Researcher: The target is a YlxR domain-containing protein from Fundidesulfovibrio, possibly just one domain of it. The site is mostly loops, with a short strand.

Target sequence: MNPRNEPYAGPVRTCMVCRRRFPKHELTRHIWNGDLTPDVAQILPGRGYYRCAGEACTAKFPKRAAAARKGKGEGKRDEA

Starting antibody Fv: VH: EVQLQESGPSLVKPSQTLSLTCSVTGDSITKDAWSWIRKFPGNKLEYMGYILPGGSTHYHPSLKSRISITRDTSKNQYYLQLNSVTTEDTATYYCASLAKYVWGAGTTVTVSS VL: DIVLTQSPATLSVTPGDSVSLSCRASQSVNNFLHWYQQKSHESPRLLIKYASTLESGIPSRFSGSGSGTDFTLSINSVETEDFGMYFCQQLKSSSFTFGGGTKLEIK

Predicted starting complex, target first:
């Protein structure tokens, strides 16, 4: 969603839990480097794992990110 | 080449609001995150907060009740407001690109009666 | 807040000496730690990204090491332009913090 009523033409990402698409800046990026580290500023290197702000998605996200980390990297072209 | 320049008052009275402007040239402020950082007398640095490309903000918890970072994309500027200042807010204030690590020259603000 | 403790607070050296500056975190920051230099009357300058990656344009006499809670900035053969303040900064937490700084000064 673009909460400021402005047209949005920037990057879009998918919430790993609910599978809805959002402007990248509306999602919280995380990276895996021994633990699941939030990357609010979206500057940390590594494969990005994204969730939306929804409480259910926030609660389910650690398990989903851990499962996705073990999967093959196909389709995971999601650098910061 | 991105460049940043801080502007605003050099003297603010206690209990007033400190307002600073960062003018950005060489890049659109919608394509990066933009920070305010300050250096106190005694050479201590504090990361105050930042505004993200989408316009949402993150503030250091110690400042959350008093700080506001906003932007005007048509002017390619972003702003710091710090409410209810005291002499402990005397510092050199810097604006900076978060992703490119380019800093403004800094502006010194003294809070004094 | 993640507290970064830098030591020593002041380090007095002669040009040509090799030195190490310490930054210790109150909890693990993995490798999400940057080093900055600030000379008198200048803005901070990024030296090292992510504990050990030398920023473009920074002389190779600077290097960084460490991970987790214990980090070191090394300067091999200090030059006269290296005197000034050095700060570490963590980016593990979304609320970024700086260390208290080390002043590198001429002996």
């Amino acid at each position: 969603m673009n909460p400021r009523n402005e047209p949005y033409a920037g990057p879009v990402r998918t919430c790993m839990v609910c599978r809805r698409r959002f402007p990248k800046h509306e999602l919280t990026r995380h990276i895996w480097n021994g633990d699941l580290t939030p990357d609010v500023a979206q500057i940390l290197p590594g494969r990005g794992y994204y969730r939306c702000a929804g409480e259910a998605c926030t609660a389910k996200f650690p398990k989903r990110a851990a499962a996705a980390r073990k999967g093959k990297g196909e389709g995971k072209r999601d650098e910061a | 080449e991105v460049q940043l320049q801080e502007s605003g008052p050099s003297l603010v009275k206690p209990s007033q609001t400190l307002s600073l402007t960062c003018s950005v040239t060489g890049d659109s402020i919608t394509k990066d995150a933009w920070s305010w950082i300050r250096k106190f007398p005694g050479n201590k640095l504090e990361y105050m907060g930042y505004i993200l490309p989408g316009g949402s903000t993150h503030y250091h918890p110690s400042l959350k009740s008093r700080i506001s970072i906003t932007r005007d994309t048509s002017k390619n500027q972003y702003y710091l407001q710090l409410n209810s200042v005291t002499t402990e807010d005397t510092a050199t204030y810097y604006c900076a690109s978060l992703a490119k690590y380019v800093w403004g020259a800094g502006t010194t603000v003294t809070v004094s009666s | 807040d993640i507290v970064l403790t830098q030591s020593p607070a002041t380090l007095s050296v002669t040009p040509g000496d090799s030195v190490s500056l310490s930054c210790r975190a109150s909890q693990s920051v993995n490798n999400f730690l940057h080093w900055y230099q600030q000379k008198s009357h200048e803005s901070p300058r990024l030296l090292i990204k992510y504990a050990s990656t030398l920023e473009s344009g920074i002389p190779s006499r600077f290097s960084g090491s460490g991970s987790g809670t214990d980090f070191t900035l090394s300067i091999n053969s200090v030059e006269t332009e290296d005197f000034g303040m050095y700060f570490c900064q963590q980016l593990k937490s979304s609320s970024f913090t700086f260390g208290g700084g080390t002043k590198l000064e001429i002996k």

Numbering runs sequentially along each chain. What does the antibody touch?

Modeller: The light chain meets polar target residues N33, D35 and T37, and both chains cover the nonpolar stretch from V40 to P45. All structures and binding outcomes here are computational estimates, not measurements.

Researcher: The starting design is the template, and each round is compared with the current template. What about heavy-chain Y50Q, in CDR-H2? The tyrosine rests against target A41.

Modeller: It is predicted to bind worse, with no reliable pose. A flexible, polar glutamine probably covers alanine less well than a flat ring.

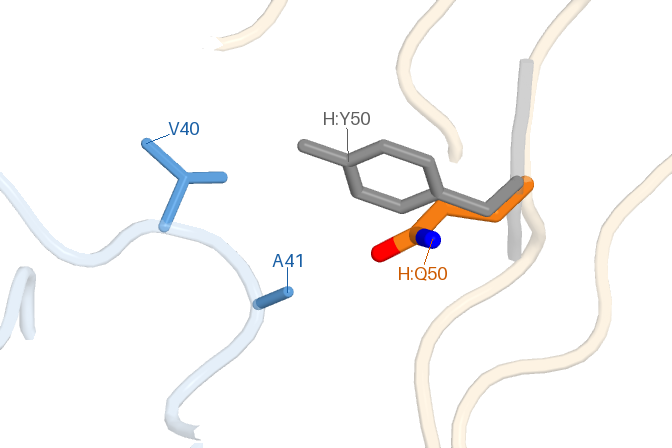
Heavy-chain Y50Q overlaid on the template pose near target V40 and A41, with the old side chain gray, the new orange and target residues blue. The close-ups each come from a single predicted structure, whose polar contacts are dashed; the discussion ignores those that don't recur across predictions.

Researcher: And heavy-chain L52V, where leucine grazes target V40 and A41?

Modeller: Predicted affinity decreases, and the placement is uncertain. Such faint contacts don't explain the loss.

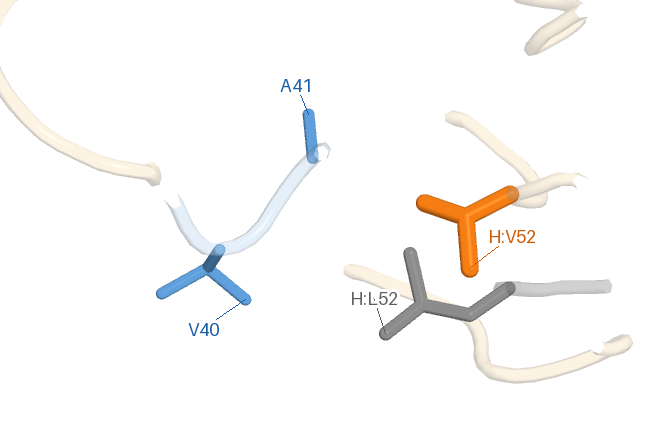
Heavy-chain L52V beside target V40 and A41.

Researcher: Take heavy-chain G54N with light-chain F32Y/L91I. The glycine brushes target H25, the phenylalanine lies against target I31, N33 and L44, and the leucine skims target I43 and L44.

Modeller: Together they are predicted to impair binding. With no dependable pose, none can be singled out.

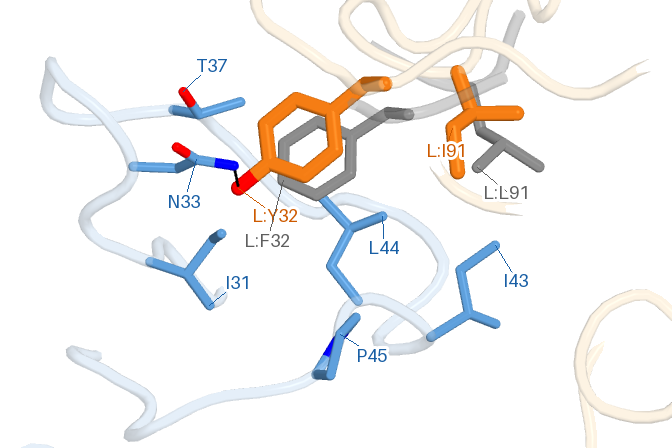
Light-chain F32Y/L91I near target I31, N33, I43 and L44.

Researcher: How about heavy-chain G55E with light-chain F96I? The glycine has no consistent contact, while the phenylalanine lightly touches target A41 and I43.

Modeller: This variant is predicted to bind worse and has no clear pose. Either the added charge or the lost ring could matter.

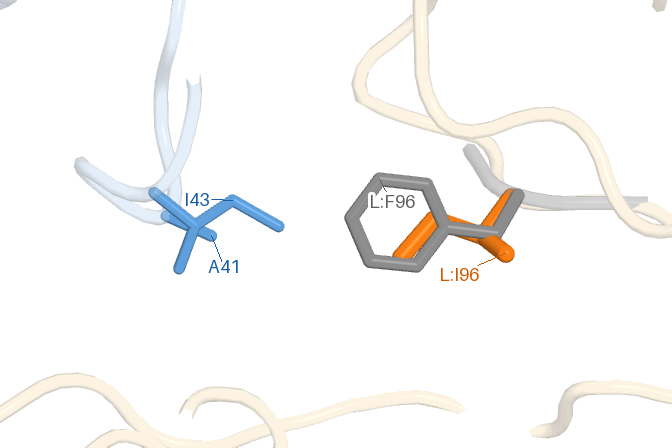
Light-chain F96I overlaid on the template pose near target A41 and I43.

Researcher: What does light-chain F32L do? That CDR-L1 ring contacts target I31, N33 and L44.

Modeller: Predicted affinity increases, and this becomes the template. Leucine keeps target N33 and L44 but not I31. Light-chain N31 and K92 gain hydrogen bonds to target N33 and T37 respectively, while heavy-chain L98 loses target I43. A smaller hydrophobic side chain may let its polar neighbours settle closer.

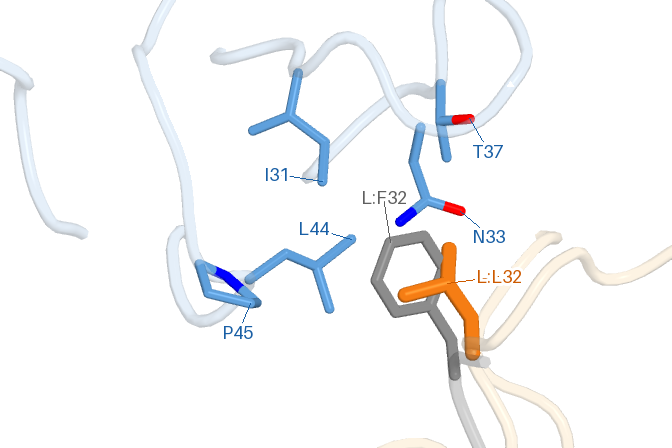
Light-chain F32L among target I31, N33, T37 and L44.

Researcher: And light-chain L32I, changing the leucine that sits against target N33 and L44?

Modeller: It is predicted to impair binding. Isoleucine keeps both contacts, and light-chain N30 gains a hydrogen bond to target D35. However, light-chain L91 loses target L44, and light-chain K92 loses its bond to target T37. Branching nearer the backbone probably disturbs the surrounding fit.

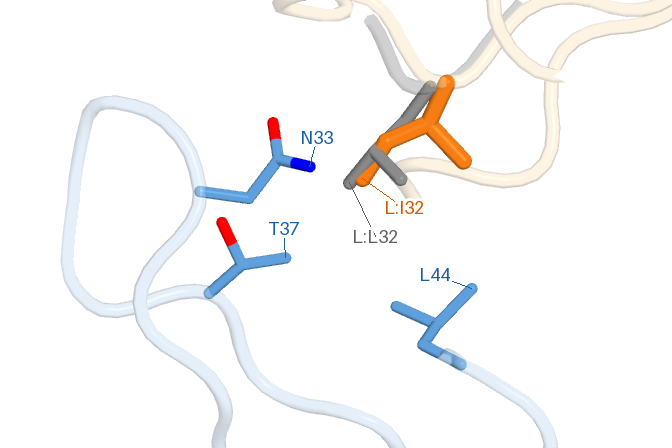
Light-chain L32I near target N33, T37 and L44.

Researcher: Consider heavy-chain G54D/Y101H with light-chain L32F. The originals respectively graze target H25, graze I43, and contact N33 and L44.

Modeller: The combination is predicted to bind far worse, without a trustworthy pose. Restoring phenylalanine undoes a predicted gain, though the heavy-chain edits may contribute too.

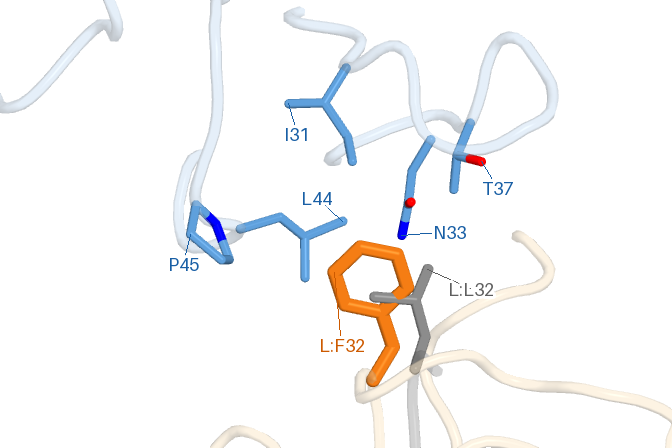
Light-chain L32F near target I31, N33 and L44.

Researcher: What about heavy-chain Y101G with light-chain Y50N? The first tyrosine skims target I43. The second, in CDR-L2, hydrogen-bonds to that residue's backbone and leans on target P45.

Modeller: Predicted affinity decreases. Glycine makes no lasting contact, and asparagine keeps only target P45. Heavy-chain L98 regains target I43, but light-chain K92 loses its bond to target T37. Removing two rings may leave this nonpolar stretch less well covered.

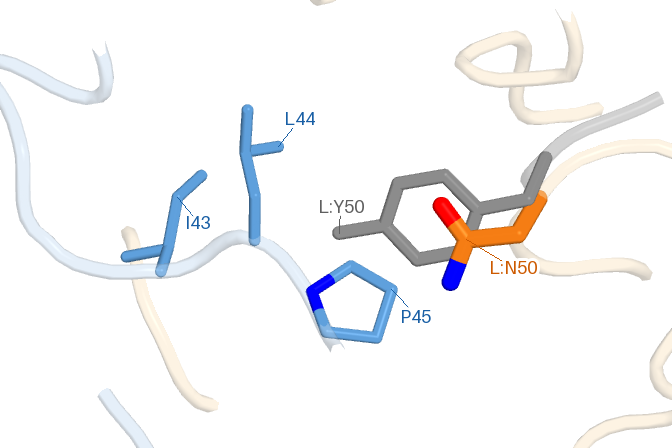
Light-chain Y50N beside target I43, L44 and P45.

Researcher: And light-chain V29H/L32Y? The valine just reaches target N33, and the leucine contacts target N33 and L44.

Modeller: The pair is predicted to impair binding severely, leaving no credible pose. A ring may crowd light-chain position 32, but the histidine's effect can't be separated.

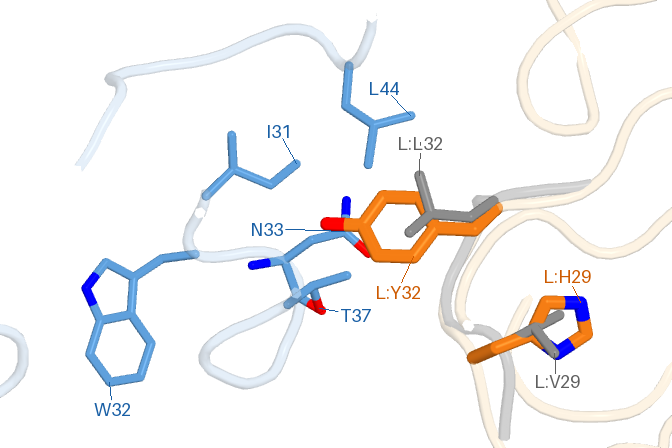
Light-chain V29H/L32Y overlaid on the template pose near target W32, N33 and L44.

Researcher: Take heavy-chain L52F with light-chain N31I/F96M. In the template, the leucine rests on target V40 and A41, the asparagine hydrogen-bonds to target N33, and the phenylalanine brushes target A41.

Modeller: Predicted affinity decreases sharply, and the pose is unresolved. Isoleucine's side chain cannot hydrogen-bond, which is one possible cause among these edits.

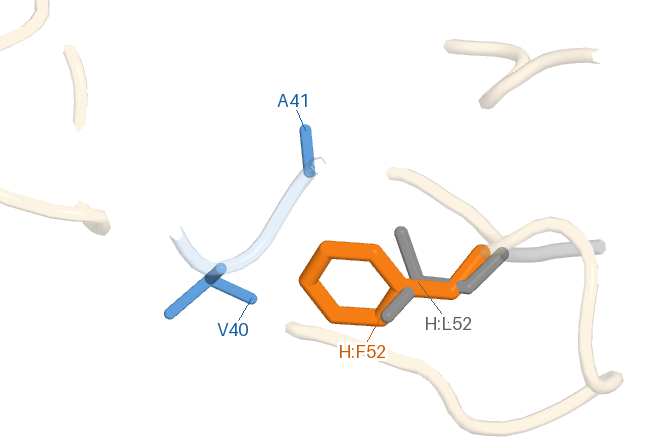
Heavy-chain L52F overlaid on the template pose near target V40 and A41.

Researcher: How about heavy-chain G54R with light-chain Y50F/K92Y? The glycine grazes target H25, and the tyrosine holds target P45 and the I43 backbone. The CDR-L3 lysine forms a salt bridge with target D35, and both touches and hydrogen-bonds to target T37.

Modeller: This is predicted to bind far worse, with no reliable placement. Losing the charge opposite target D35 is a plausible cause, though it isn't isolated.

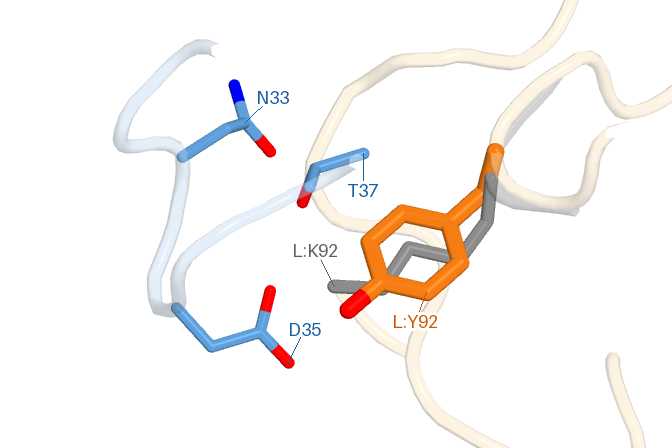
Light-chain K92Y overlaid on the template pose near target N33, D35 and T37.

Researcher: And heavy-chain G54D/H58D with light-chain L32F? The originals respectively skim target H25, rest on V40, and contact N33 and L44.

Modeller: Predicted affinity decreases steeply, with no dependable pose. Besides the returning phenylalanine, a carboxylate may be a poor neighbour for nonpolar target V40.

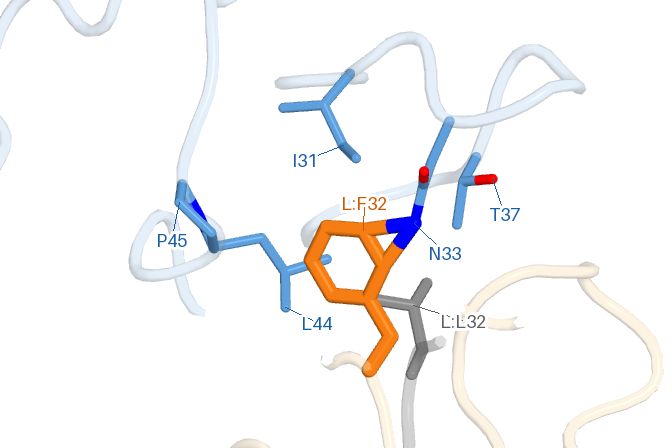
Light-chain L32F near target N33, T37 and L44.

Researcher: What about heavy-chain Y50H with light-chain Y50Q? The heavy-chain tyrosine now lies against target V40, and the light-chain one holds target P45 and the I43 backbone.

Modeller: They are predicted to impair binding. Histidine only brushes target A41, and glutamine keeps just target P45. Hydrogen bonds around target N33 and D35 rearrange, and heavy-chain L98 regains target I43. Light-chain K92 loses its bond to target T37, and light-chain S94 leaves target V40. The smaller, more polar replacements probably cover this surface less well.

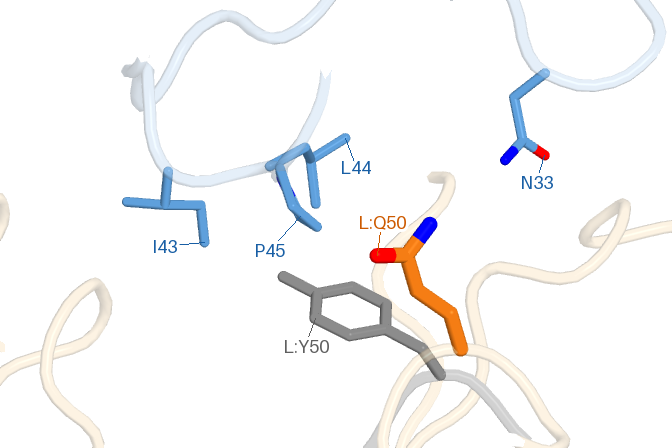
Light-chain Y50Q near target I43, L44 and P45.

Researcher: Consider heavy-chain G54N with light-chain L91F. The glycine grazes target H25, and the leucine sits against target L44.

Modeller: The design is predicted to bind far worse, and its pose is uncertain. Phenylalanine may be too bulky there, but the asparagine could also be responsible.

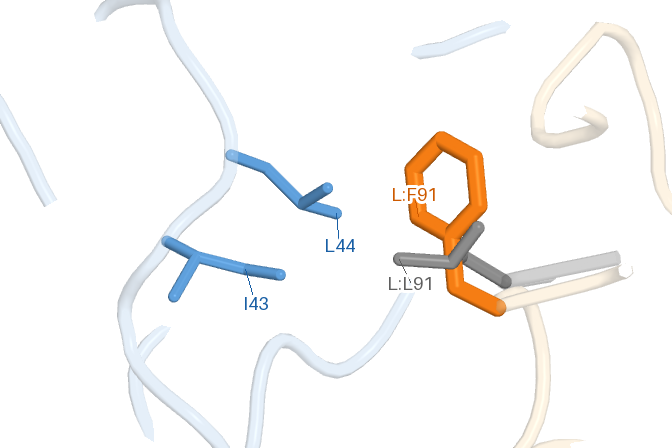
Light-chain L91F beside target I43 and L44.

Researcher: And heavy-chain G54Y/A99K? The glycine grazes target H25, and the CDR-H3 alanine skims target I43.

Modeller: The pair is predicted to improve binding and becomes the template. Tyrosine rests against target Y8 and H25, while lysine and heavy-chain L98 both contact target I43. Light-chain N30 gains a hydrogen bond to target D35, though light-chain Y50 loses its bond to the target I43 backbone. The ring and lysine's long hydrocarbon stem probably bury more surface, but neither earns the credit alone.

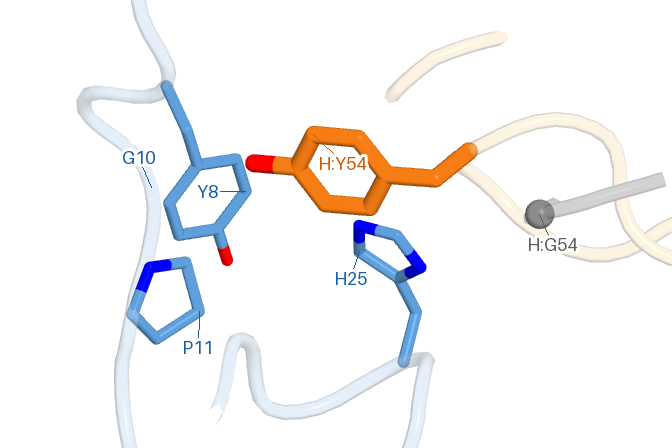
Heavy-chain G54Y near target Y8, G10, P11 and H25.

Researcher: What about heavy-chain A33P/L52G with light-chain N31S? The CDR-H1 alanine has no consistent contact, the leucine touches target A41, and the asparagine hydrogen-bonds to target N33.

Modeller: This is predicted to bind better, so all three carry forward. Proline contacts target I43, glycine has no regular partner, and serine hydrogen-bonds to target N33 through both backbone and side chain. Heavy-chain K99 gains a bond to the target A80 backbone. Light-chain N30 now touches target G34 and bonds to T37, while light-chain S94 leaves target V40. Smaller side chains may allow a closer fit as proline adds nonpolar contact, though their shares are unknown.

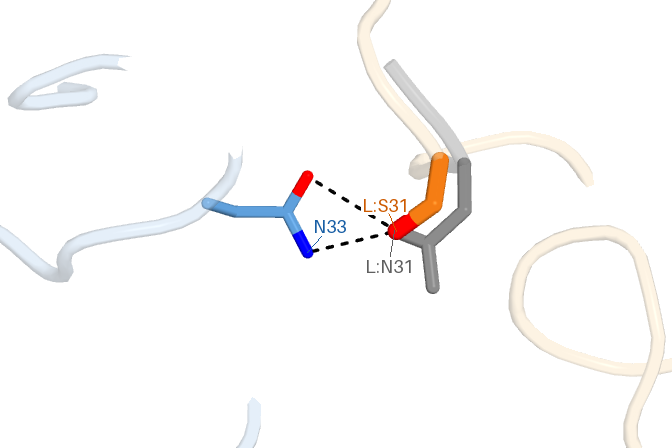
Light-chain N31S beside target N33.

Researcher: Which design is best overall?

Modeller: That one, carrying heavy-chain A33P/L52G/G54Y/A99K and light-chain N31S/F32L. It is predicted to bind far better than the start, with moderate confidence in its interface.

Final sequence: VH: EVQLQESGPSLVKPSQTLSLTCSVTGDSITKDPWSWIRKFPGNKLEYMGYIGPYGSTHYHPSLKSRISITRDTSKNQYYLQLNSVTTEDTATYYCASLKKYVWGAGTTVTVSS VL: DIVLTQSPATLSVTPGDSVSLSCRASQSVNSLLHWYQQKSHESPRLLIKYASTLESGIPSRFSGSGSGTDFTLSINSVETEDFGMYFCQQLKSSSFTFGGGTKLEIK

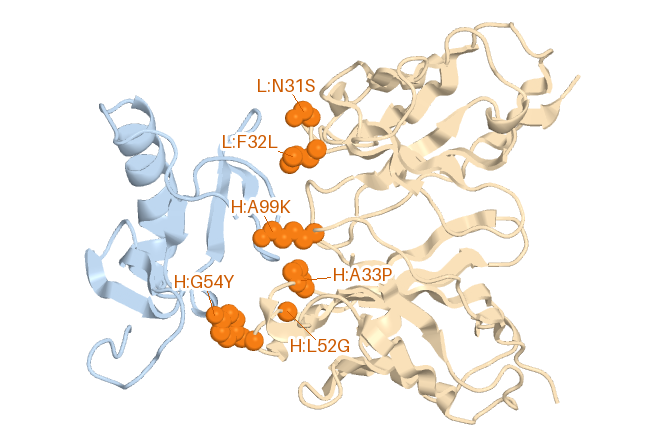
The final complex, with the target pale blue, the binder pale orange and side chains that differ from the start as orange spheres.

Researcher: What does this target want from a binder?

Modeller: Around target N33, D35 and T37, the predictions favor hydrogen-bonding side chains at light-chain N30 and S31, and a positive charge at light-chain K92. Target L44 suits leucines at light-chain positions 32 and 91.

They also favor nonpolar cover for target I43, from heavy-chain P33, the stem of heavy-chain K99 and light-chain F96. Tyrosines suit heavy-chain position 50 against target A41, light-chain position 50 against target P45, and heavy-chain position 54 against target Y8 and H25.

The clearest things to avoid are phenylalanine or isoleucine at light-chain position 32, glutamine at heavy-chain position 50 and valine at heavy-chain position 52. The predictions also disfavor replacing light-chain Y50, L91 or K92, though that evidence comes only from combined edits.